A nanobody against a UPF0033 domain-containing protein from Hyphomicrobiales

The most distinctive residue of this site was an arginine on one of the target's strands, lying beside a largely nonpolar surface shared with a neighboring helix. The target was a UPF0033 domain-containing protein from Hyphomicrobiales, possibly just one domain of it, and the binder was a nanobody of 125 residues. All structures and binding effects described here were computed, not measured.

Target sequence: MPVDADPGKPGSEQPDSDQPDSDLPRLLDLKGLKCPLPALHTRRALERATPGQRFEVVCTDPMAVIDIPHLVRQLGDIVESSERRAVELVFRIRKA

Starting nanobody: QVQLVESGGGLVQAGGSLRLSCAASGRTSSILAMGWFRQAPGKEREFVAAILLFGDNTYYADSVKGRFTISRDNAKNTVYLQMNSLKPEDTAVYYCAAAKYPPGPGRDENEYDYWGQGTQVTVSS

Backbone model:
């Protein structure tokens, strides 16, 4: 599945030599959003993602501690890690 | 990796109280839930209580509601189980458990990733 590469690159054609961006997580900054919005944004991102694509989901809503892992499992995708910070939750997830 | 050490078990008369402690060490920021399970001789290990380490959610087995209270002290990476109105049926080895991802209702032991060695609670009649 091709990943849309930088189309403005001269002399080096992205369509021919593309490597997926799956090694670099895409940031989903969901701080300040409350249930159900963190889960809805995460679902949309995962539904558009290609296999192997990684996301770093950052939330502040306490409900995200339940909602995000549940959503990811429900979709059949992968929670690779999580981290509690003083006021934030961080989930690192990958599209299966 | 996370290590869990329980303390506070012992012998107590029926109607008495005990407070169990579970100290977590290691990569504690990677766990989102902690809880207590217990196992009486000849029985399967059963859920007692759980707490999410972000927010205010707590969960209890029906058999302990109103008598046991789970709480946490984030500064000490420690979870407590205050056990009041103890009954001989509460006699068991109590295990602390921690999960990288919160269990659904908190009751499925297979969703917990780390376990302590257990502490004995004996309630005499």
């Amino acid at each position: 599945m091709p990943v849309d590469a930088d189309p403005g690159k001269p002399g080096s054609e992205q369509p021919d030599s593309d490597q997926p961006d799956s090694d670099l997580p895409r940031l989903l900054d969901l701080k300040g959003l409350k249930c159900p919005l963190p889960a809805l944004h995460t679902r949309r991102a995962l539904e558009r993602a290609t296999p192997g694509q990684r996301f770093e989901v950052v939330c502040t809503d306490p409900m995200a501690v339940i909602d995000i892992p549940h959503l990811v499992r429900q979709l059949g995708d992968i929670v690779e890690s999580s981290e509690r910070r003083a006021v934030e939750l961080v989930f690192r997830i990958r599209k299966a | 990796q996370v290590q869990l050490v329980e303390s506070g078990g012992g012998l107590v008369q029926a109607g008495g109280s005990l407070r169990l402690s579970c100290a977590a060490s290691g990569r504690t920021s990677s766990i989102l839930a902690m809880g207590w399970f217990r196992q009486a001789p000849g029985k399967e290990r059963e859920f007692v209580a759980a707490i999410l380490l972000f927010g205010d959610n707590t969960y209890y087995a029906d058999s302990v509601k109103g008598r046991f209270t789970i709480s946490r002290d984030n500064a000490k990476n420690t979870v407590y189980l205050q056990m009041n109105s103890l009954k001989p049926e509460d006699t068991a080895v109590y295990y602390c458990a921690a999960a990288k991802y919160p269990p659904g209702p908190g009751r499925d032991e297979n969703e917990y990733d780390y376990w302590g060695q257990g502490t004995q609670v004996t309630v005499s009649s």

Residues are numbered sequentially along each chain, without an antibody numbering scheme. In the starting model, the target's Arg84 formed hydrogen bonds with the backbone of the binder's Thr28, Ser29 and Ile31 in CDR1, while Leu32 packed against target Val65, Arg84 and Phe91. In CDR2, Leu52 met target Ile66, Leu53 lay against Arg84, and Phe54 sat among target Thr60, Pro62, Val65, Val87, Glu88 and Leu89. In CDR3, Tyr101 packed on target Val79 and hydrogen bonded to its backbone, and Pro102 touched target Val65. Each trial edited the running best and was compared with it.

The first trial, S29A in CDR1, left computed binding about level. Ala29 made the same backbone-to-backbone hydrogen bond with target Arg84 as the serine had, suggesting that the hydroxyl contributed little. The edit was not kept.

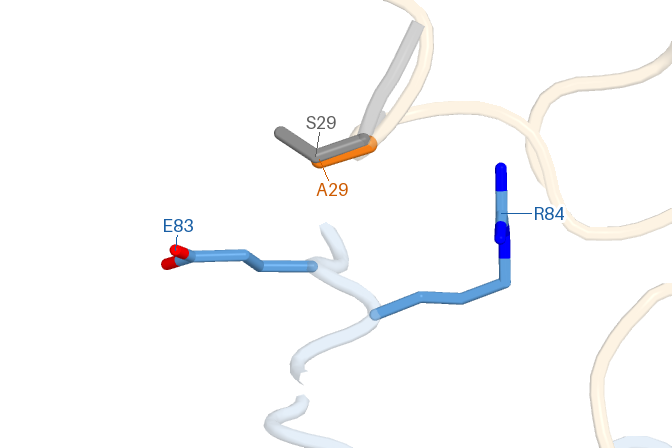
S29A near target Glu83 and Arg84, with the old side chain in gray, the new one in orange and the target's residues in blue. Each close-up shows one of several predicted models, with close polar atoms joined by dashes; the discussion ignores those that don't recur across predictions.

I31E, in the same loop, was predicted to destabilize the complex. The backbone of Ile31 had bonded to target Arg84, but the variant could not be placed reliably. A glutamate near an arginine might look attractive, yet the isoleucine may have helped shape the loop that presented this backbone. The starting design remained the running best.

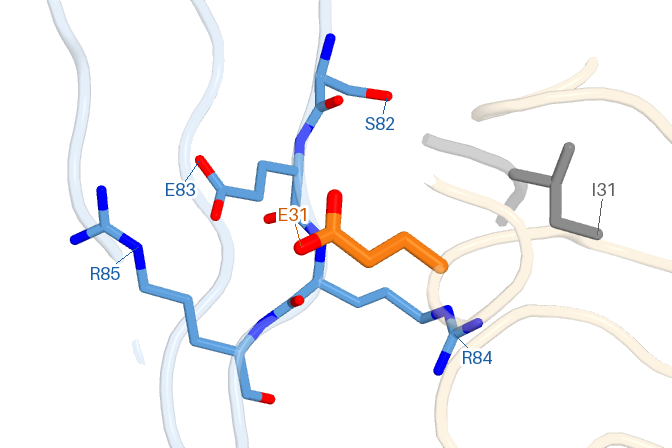
I31E laid onto the earlier design's pose, near target Ser82, Glu83, Arg84 and Arg85.

With F54R in CDR2, the design ranked lower. The phenylalanine ring had nestled against target Pro62, Val65, Val87 and Leu89, and the arginine variant had no dependable binding geometry. Putting a charge among these nonpolar side chains was probably costly, and the edit was dropped.

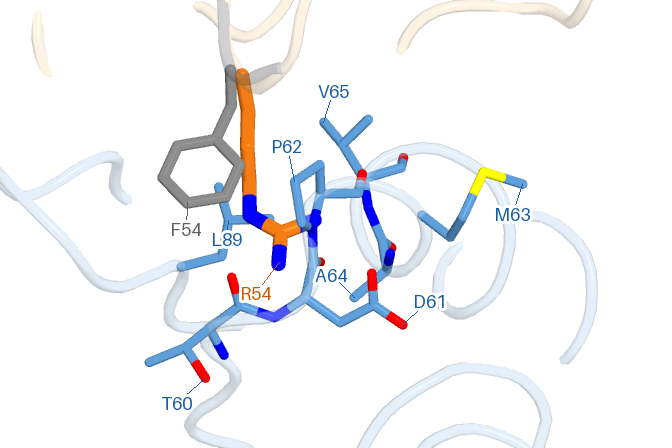
F54R laid onto the earlier design's pose, with target Thr60, Pro62, Val65 and Leu89 among the residues drawn.

Computed binding went down with L52V/F54Y. Valine shortened the side chain that had reached target Ile66, and tyrosine added a hydroxyl to the ring beside target Pro62 and Leu89. Either could have disturbed the fit, but the pose was uncertain and the edits came together, so neither could be singled out. Both were discarded.

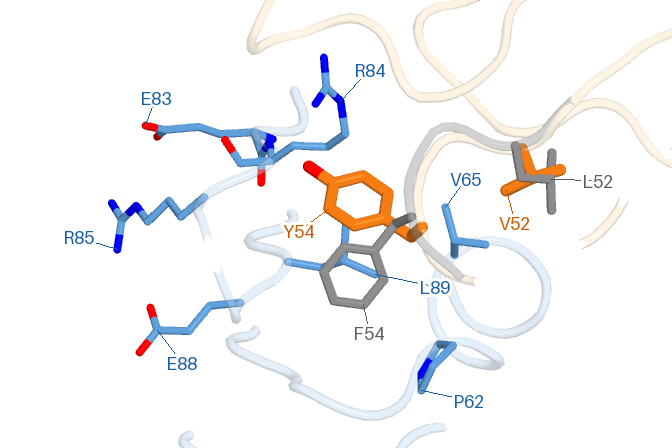
L52V/F54Y laid onto the earlier design's pose, near target Pro62, Val65, Glu88 and Leu89.

S29T/F54L also ranked below the starting design. Threonine put a branched side chain where the binder's backbone bonded to target Arg84, while leucine kept position 54 nonpolar but gave up the broad, flat ring. Poorer filling of that pocket was a plausible cause, although no trustworthy pose emerged to show it. Neither edit was kept.

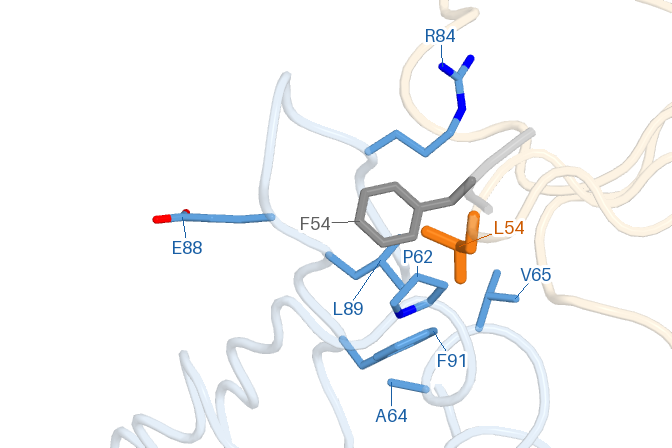
The F54L edit laid onto the earlier design's pose, near target Pro62, Val65, Leu89 and Phe91.

The CDR1 pair S29F/L32W was predicted to destabilize the complex. Ser29 had bonded to target Arg84, and Leu32 had fitted between that arginine, Val65 and Phe91. The variant's placement was unresolved, but the large rings may have crowded a loop that needed to lie close to the strand. The pair was set aside.

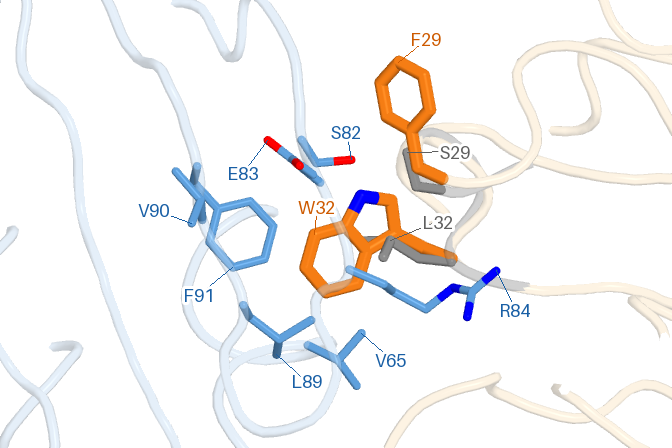
S29F/L32W laid onto the earlier design's pose, near target Val65, Arg84, Leu89 and Phe91.

L52V/Y101F ranked about the same as the running best. It trimmed the side chain facing target Ile66 and removed the hydroxyl from the ring beside target Val79. The new contacts could not be established, so the result only hinted that the full leucine and the hydroxyl were dispensable. It also cast some suspicion on Tyr54 in the earlier pair containing L52V. The starting design stayed in place.

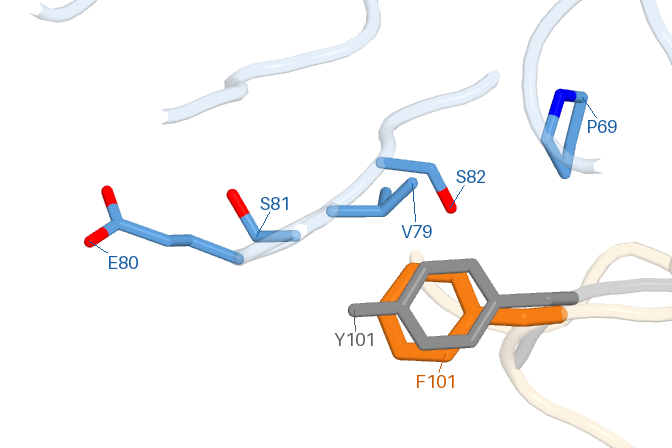
L52V/Y101F seen at position 101, near target Pro69, Val79 and Ser81.

P103Y in CDR3 sent computed binding sharply up. The proline had made no lasting contact, whereas Tyr103 packed on Pro69 and Arg73 of the target's helix. An aromatic ring can lie against both a proline ring and the long side chain of an arginine, which probably gave CDR3 a new anchor. The binder's Glu111 also gained a salt bridge with target Arg73, although the binder's Arg72 came close to the like charge of target Arg84. This design became the running best. In its model, Tyr101 packed on target Pro69, Val79, Ser81 and Ser82 and hydrogen bonded to the Ser81 backbone.

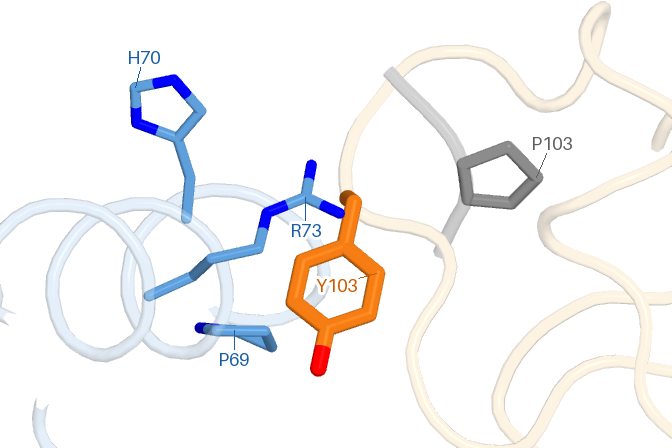
P103Y near target Pro69, His70 and Arg73, with the old binder laid onto the new pose.

S29D/E111R was predicted to destabilize the complex severely. Aspartate brought a charge to the backbone contact with target Arg84, and arginine reversed the charge that had paired with target Arg73. Repulsion from Arg73 was a reasonable guess, but without a reliable pose the loss could not be assigned to either edit. Both were rejected.

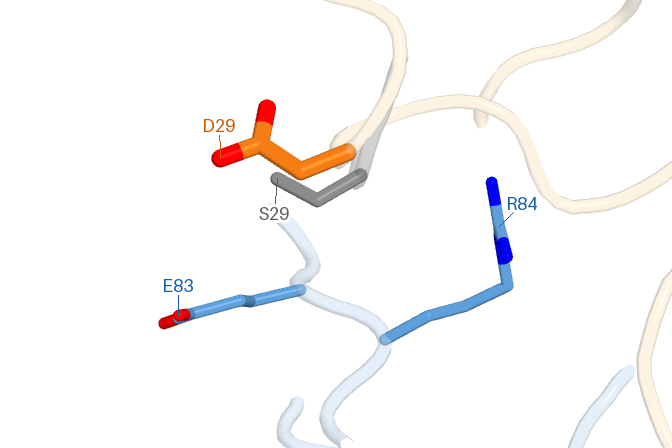
S29D/E111R seen at position 29 and laid onto the earlier design's pose, near target Glu83 and Arg84.

The design carrying S29I/Y101R ranked far lower. Isoleucine added branched bulk at the CDR1 contact with target Arg84, and arginine replaced the ring resting on target Pro69 and Val79. A charge may have suited that nonpolar patch poorly, though the binding geometry was again uncertain and the edits were not separated. The running best was unchanged.

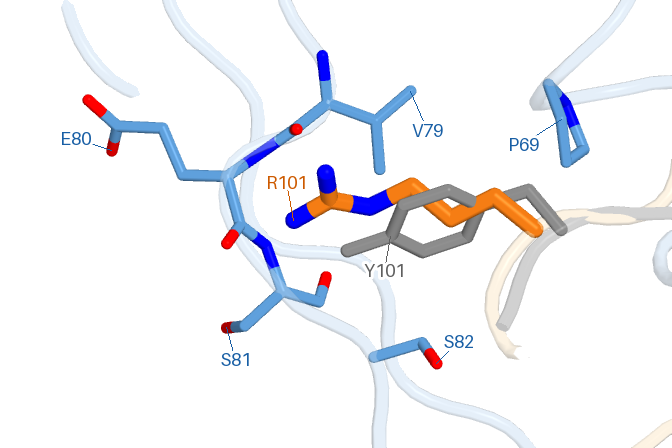
S29I/Y101R seen at position 101 and laid onto the earlier design's pose, near target Pro69, Val79 and Ser81.

G104W in CDR3 made no appreciable difference to computed binding. The glycine had only grazed target Ile66, and the tryptophan packed against it. The binder's Tyr103 also reached target His70, its Lys100 backbone bonded to target Ser82, and its Leu32 exchanged target Leu89 for Ser82. The like-charge approach to target Arg84 disappeared too. These contacts did not explain the flat result, and the edit was not kept.

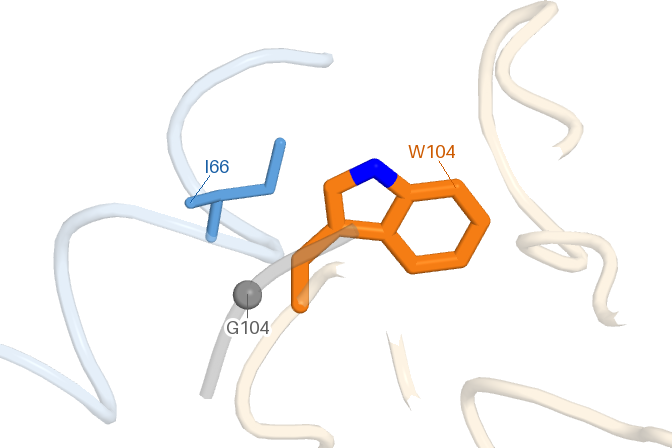
G104W beside target Ile66.

At the next position, P105D ranked lower. The proline had brushed target Ile66, while the aspartate found no stable partner. The binder's Tyr101 lost contact with target Ser82, and its Glu111 lost the salt bridge to target Arg73. Proline restricts the backbone, so it may have mattered more for shaping CDR3 than for touching the target. It was retained.

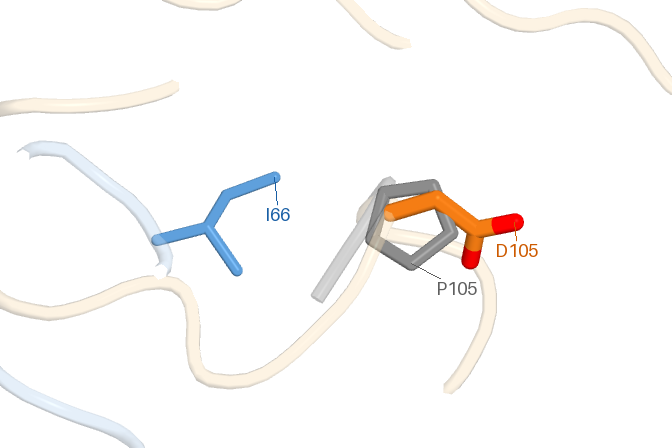
P105D beside target Ile66.

Y101I/E111Q was predicted to stabilize the complex greatly. Ile101 kept the packing on target Pro69 and Val79 but gave up the tyrosine's contacts with Ser81 and Ser82, including the hydrogen bond. Gln111 made no persistent contact, so the salt bridge with target Arg73 was gone, while the binder's Leu32 gained packing on target Ser82. A compact nonpolar side chain may have let the loops seat better, but this trial alone could not divide the credit. It did show that those polar contacts were not required. Both edits were carried forward.

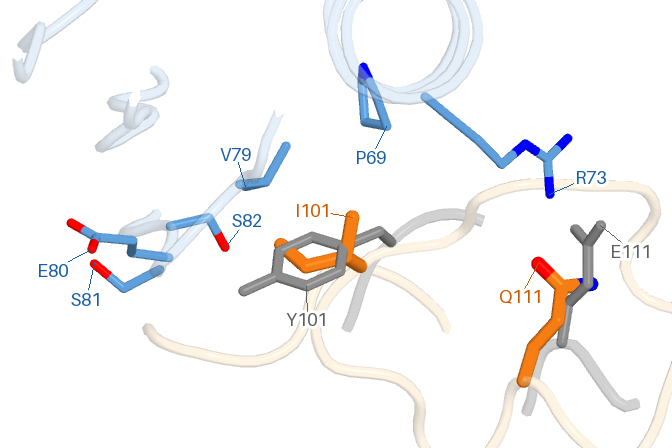
Y101I/E111Q with target Pro69, Arg73, Val79 and Ser81 among the residues drawn.

Computed binding went up with A33L in CDR1. Neither alanine nor leucine made regular contact with the target, but the binder's Arg72 no longer sat close to target Arg84. That relief had also accompanied G104W without a gain, so it was an incomplete explanation. The leucine may have supported the loops from within the nanobody. This design became the running best.

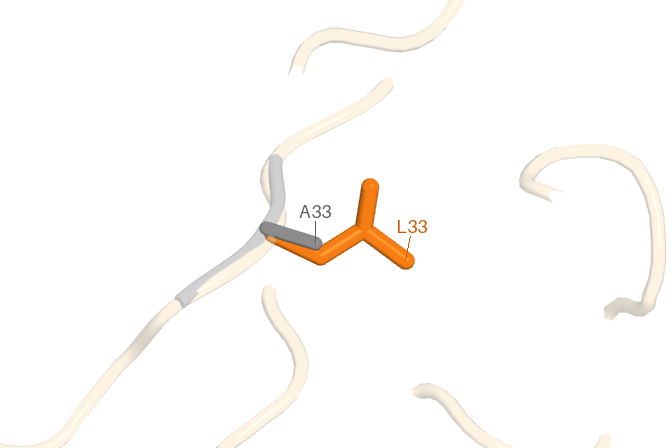
A33L, with no target residue close enough to be drawn.

L53S/F54L in CDR2 ranked much lower. Ser53 scarcely reached target Arg84, where the leucine had packed. Leu54 still met target Pro62, Val87 and Leu89, but lost Thr60, Val65 and Glu88. The changes spread to CDR1, where the binder's Thr28 and Ile31 lost their hydrogen bonds to Arg84 and Leu32 lost its packing on it. New contacts from the binder's Lys100 to target Ser82 and from Pro102 to target Val65 did not compensate. The original pair probably helped seat CDR1 as well as covering the target, and it was retained.

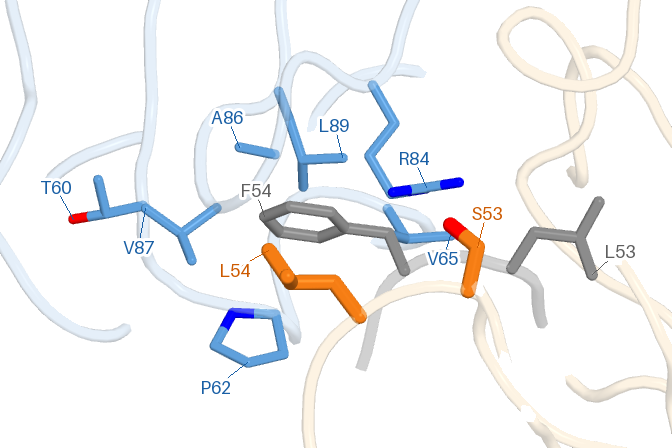
L53S/F54L near target Thr60, Pro62, Val65, Arg84, Val87 and Leu89.

I101Y, which restored the tyrosine, was predicted to destabilize the complex substantially. Tyr101 packed on target Pro69 and Val79 and added Ser81, and the binder's Pro102 touched target Val65. However, the binder's Leu32 lost target Ser82, Leu52 lost target Ile66, and Tyr103 lost target Pro69. The larger ring seemed to gain local contact at its neighbors' expense. This single edit showed that isoleucine was favored here in this background, while leaving the contribution of Gln111 unknown. Ile101 stayed.

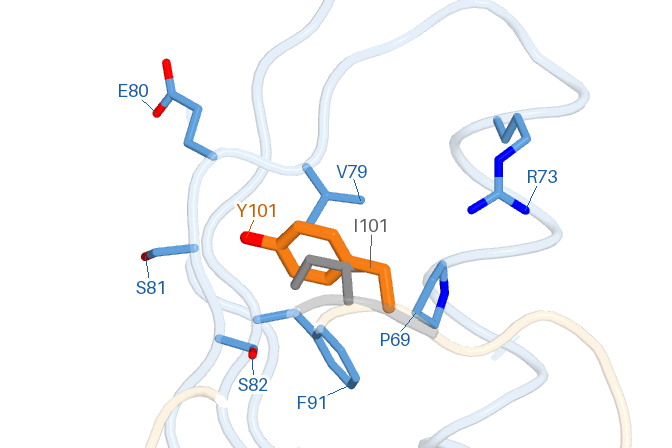
I101Y with target Pro69, Arg73, Val79, Ser81 and Ser82 among the residues drawn.

The best design overall carried A33L/Y101I/P103Y/E111Q. It ranked far higher than the start, and its interface was predicted with confidence.

Final nanobody: QVQLVESGGGLVQAGGSLRLSCAASGRTSSILLMGWFRQAPGKEREFVAAILLFGDNTYYADSVKGRFTISRDNAKNTVYLQMNSLKPEDTAVYYCAAAKIPYGPGRDENQYDYWGQGTQVTVSS

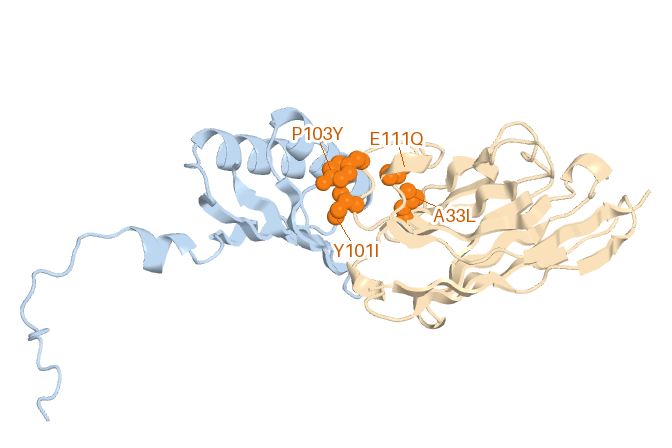
The whole final complex, with the target in pale blue, the binder in pale orange and the side chains that differ from the start as orange spheres.

The predictions favored a binder that held target Arg84 through the backbone at positions 28, 29 and 31, with Leu32 and Leu53 packed against it. They favored phenylalanine at 54 for the pocket around target Pro62, Val65, Val87 and Leu89, and an aliphatic side chain at 52 by target Ile66. On the CDR3 side, they preferred compact isoleucine at 101 against target Pro69 and Val79, and tyrosine at 103 against target Pro69 and Arg73. Leu33 and Pro105 were favored too, possibly for loop shape, whereas a salt bridge to Arg73 was unnecessary. The predictions argued against a charge at 31, 54 or 105 and, less certainly because the edits were paired, against bulkier residues at 29 and 32, smaller ones at 53 and 54, and arginine at 101 or 111. Extra contacts alone did not raise computed binding, and were best judged by what happened to the rest of the interface.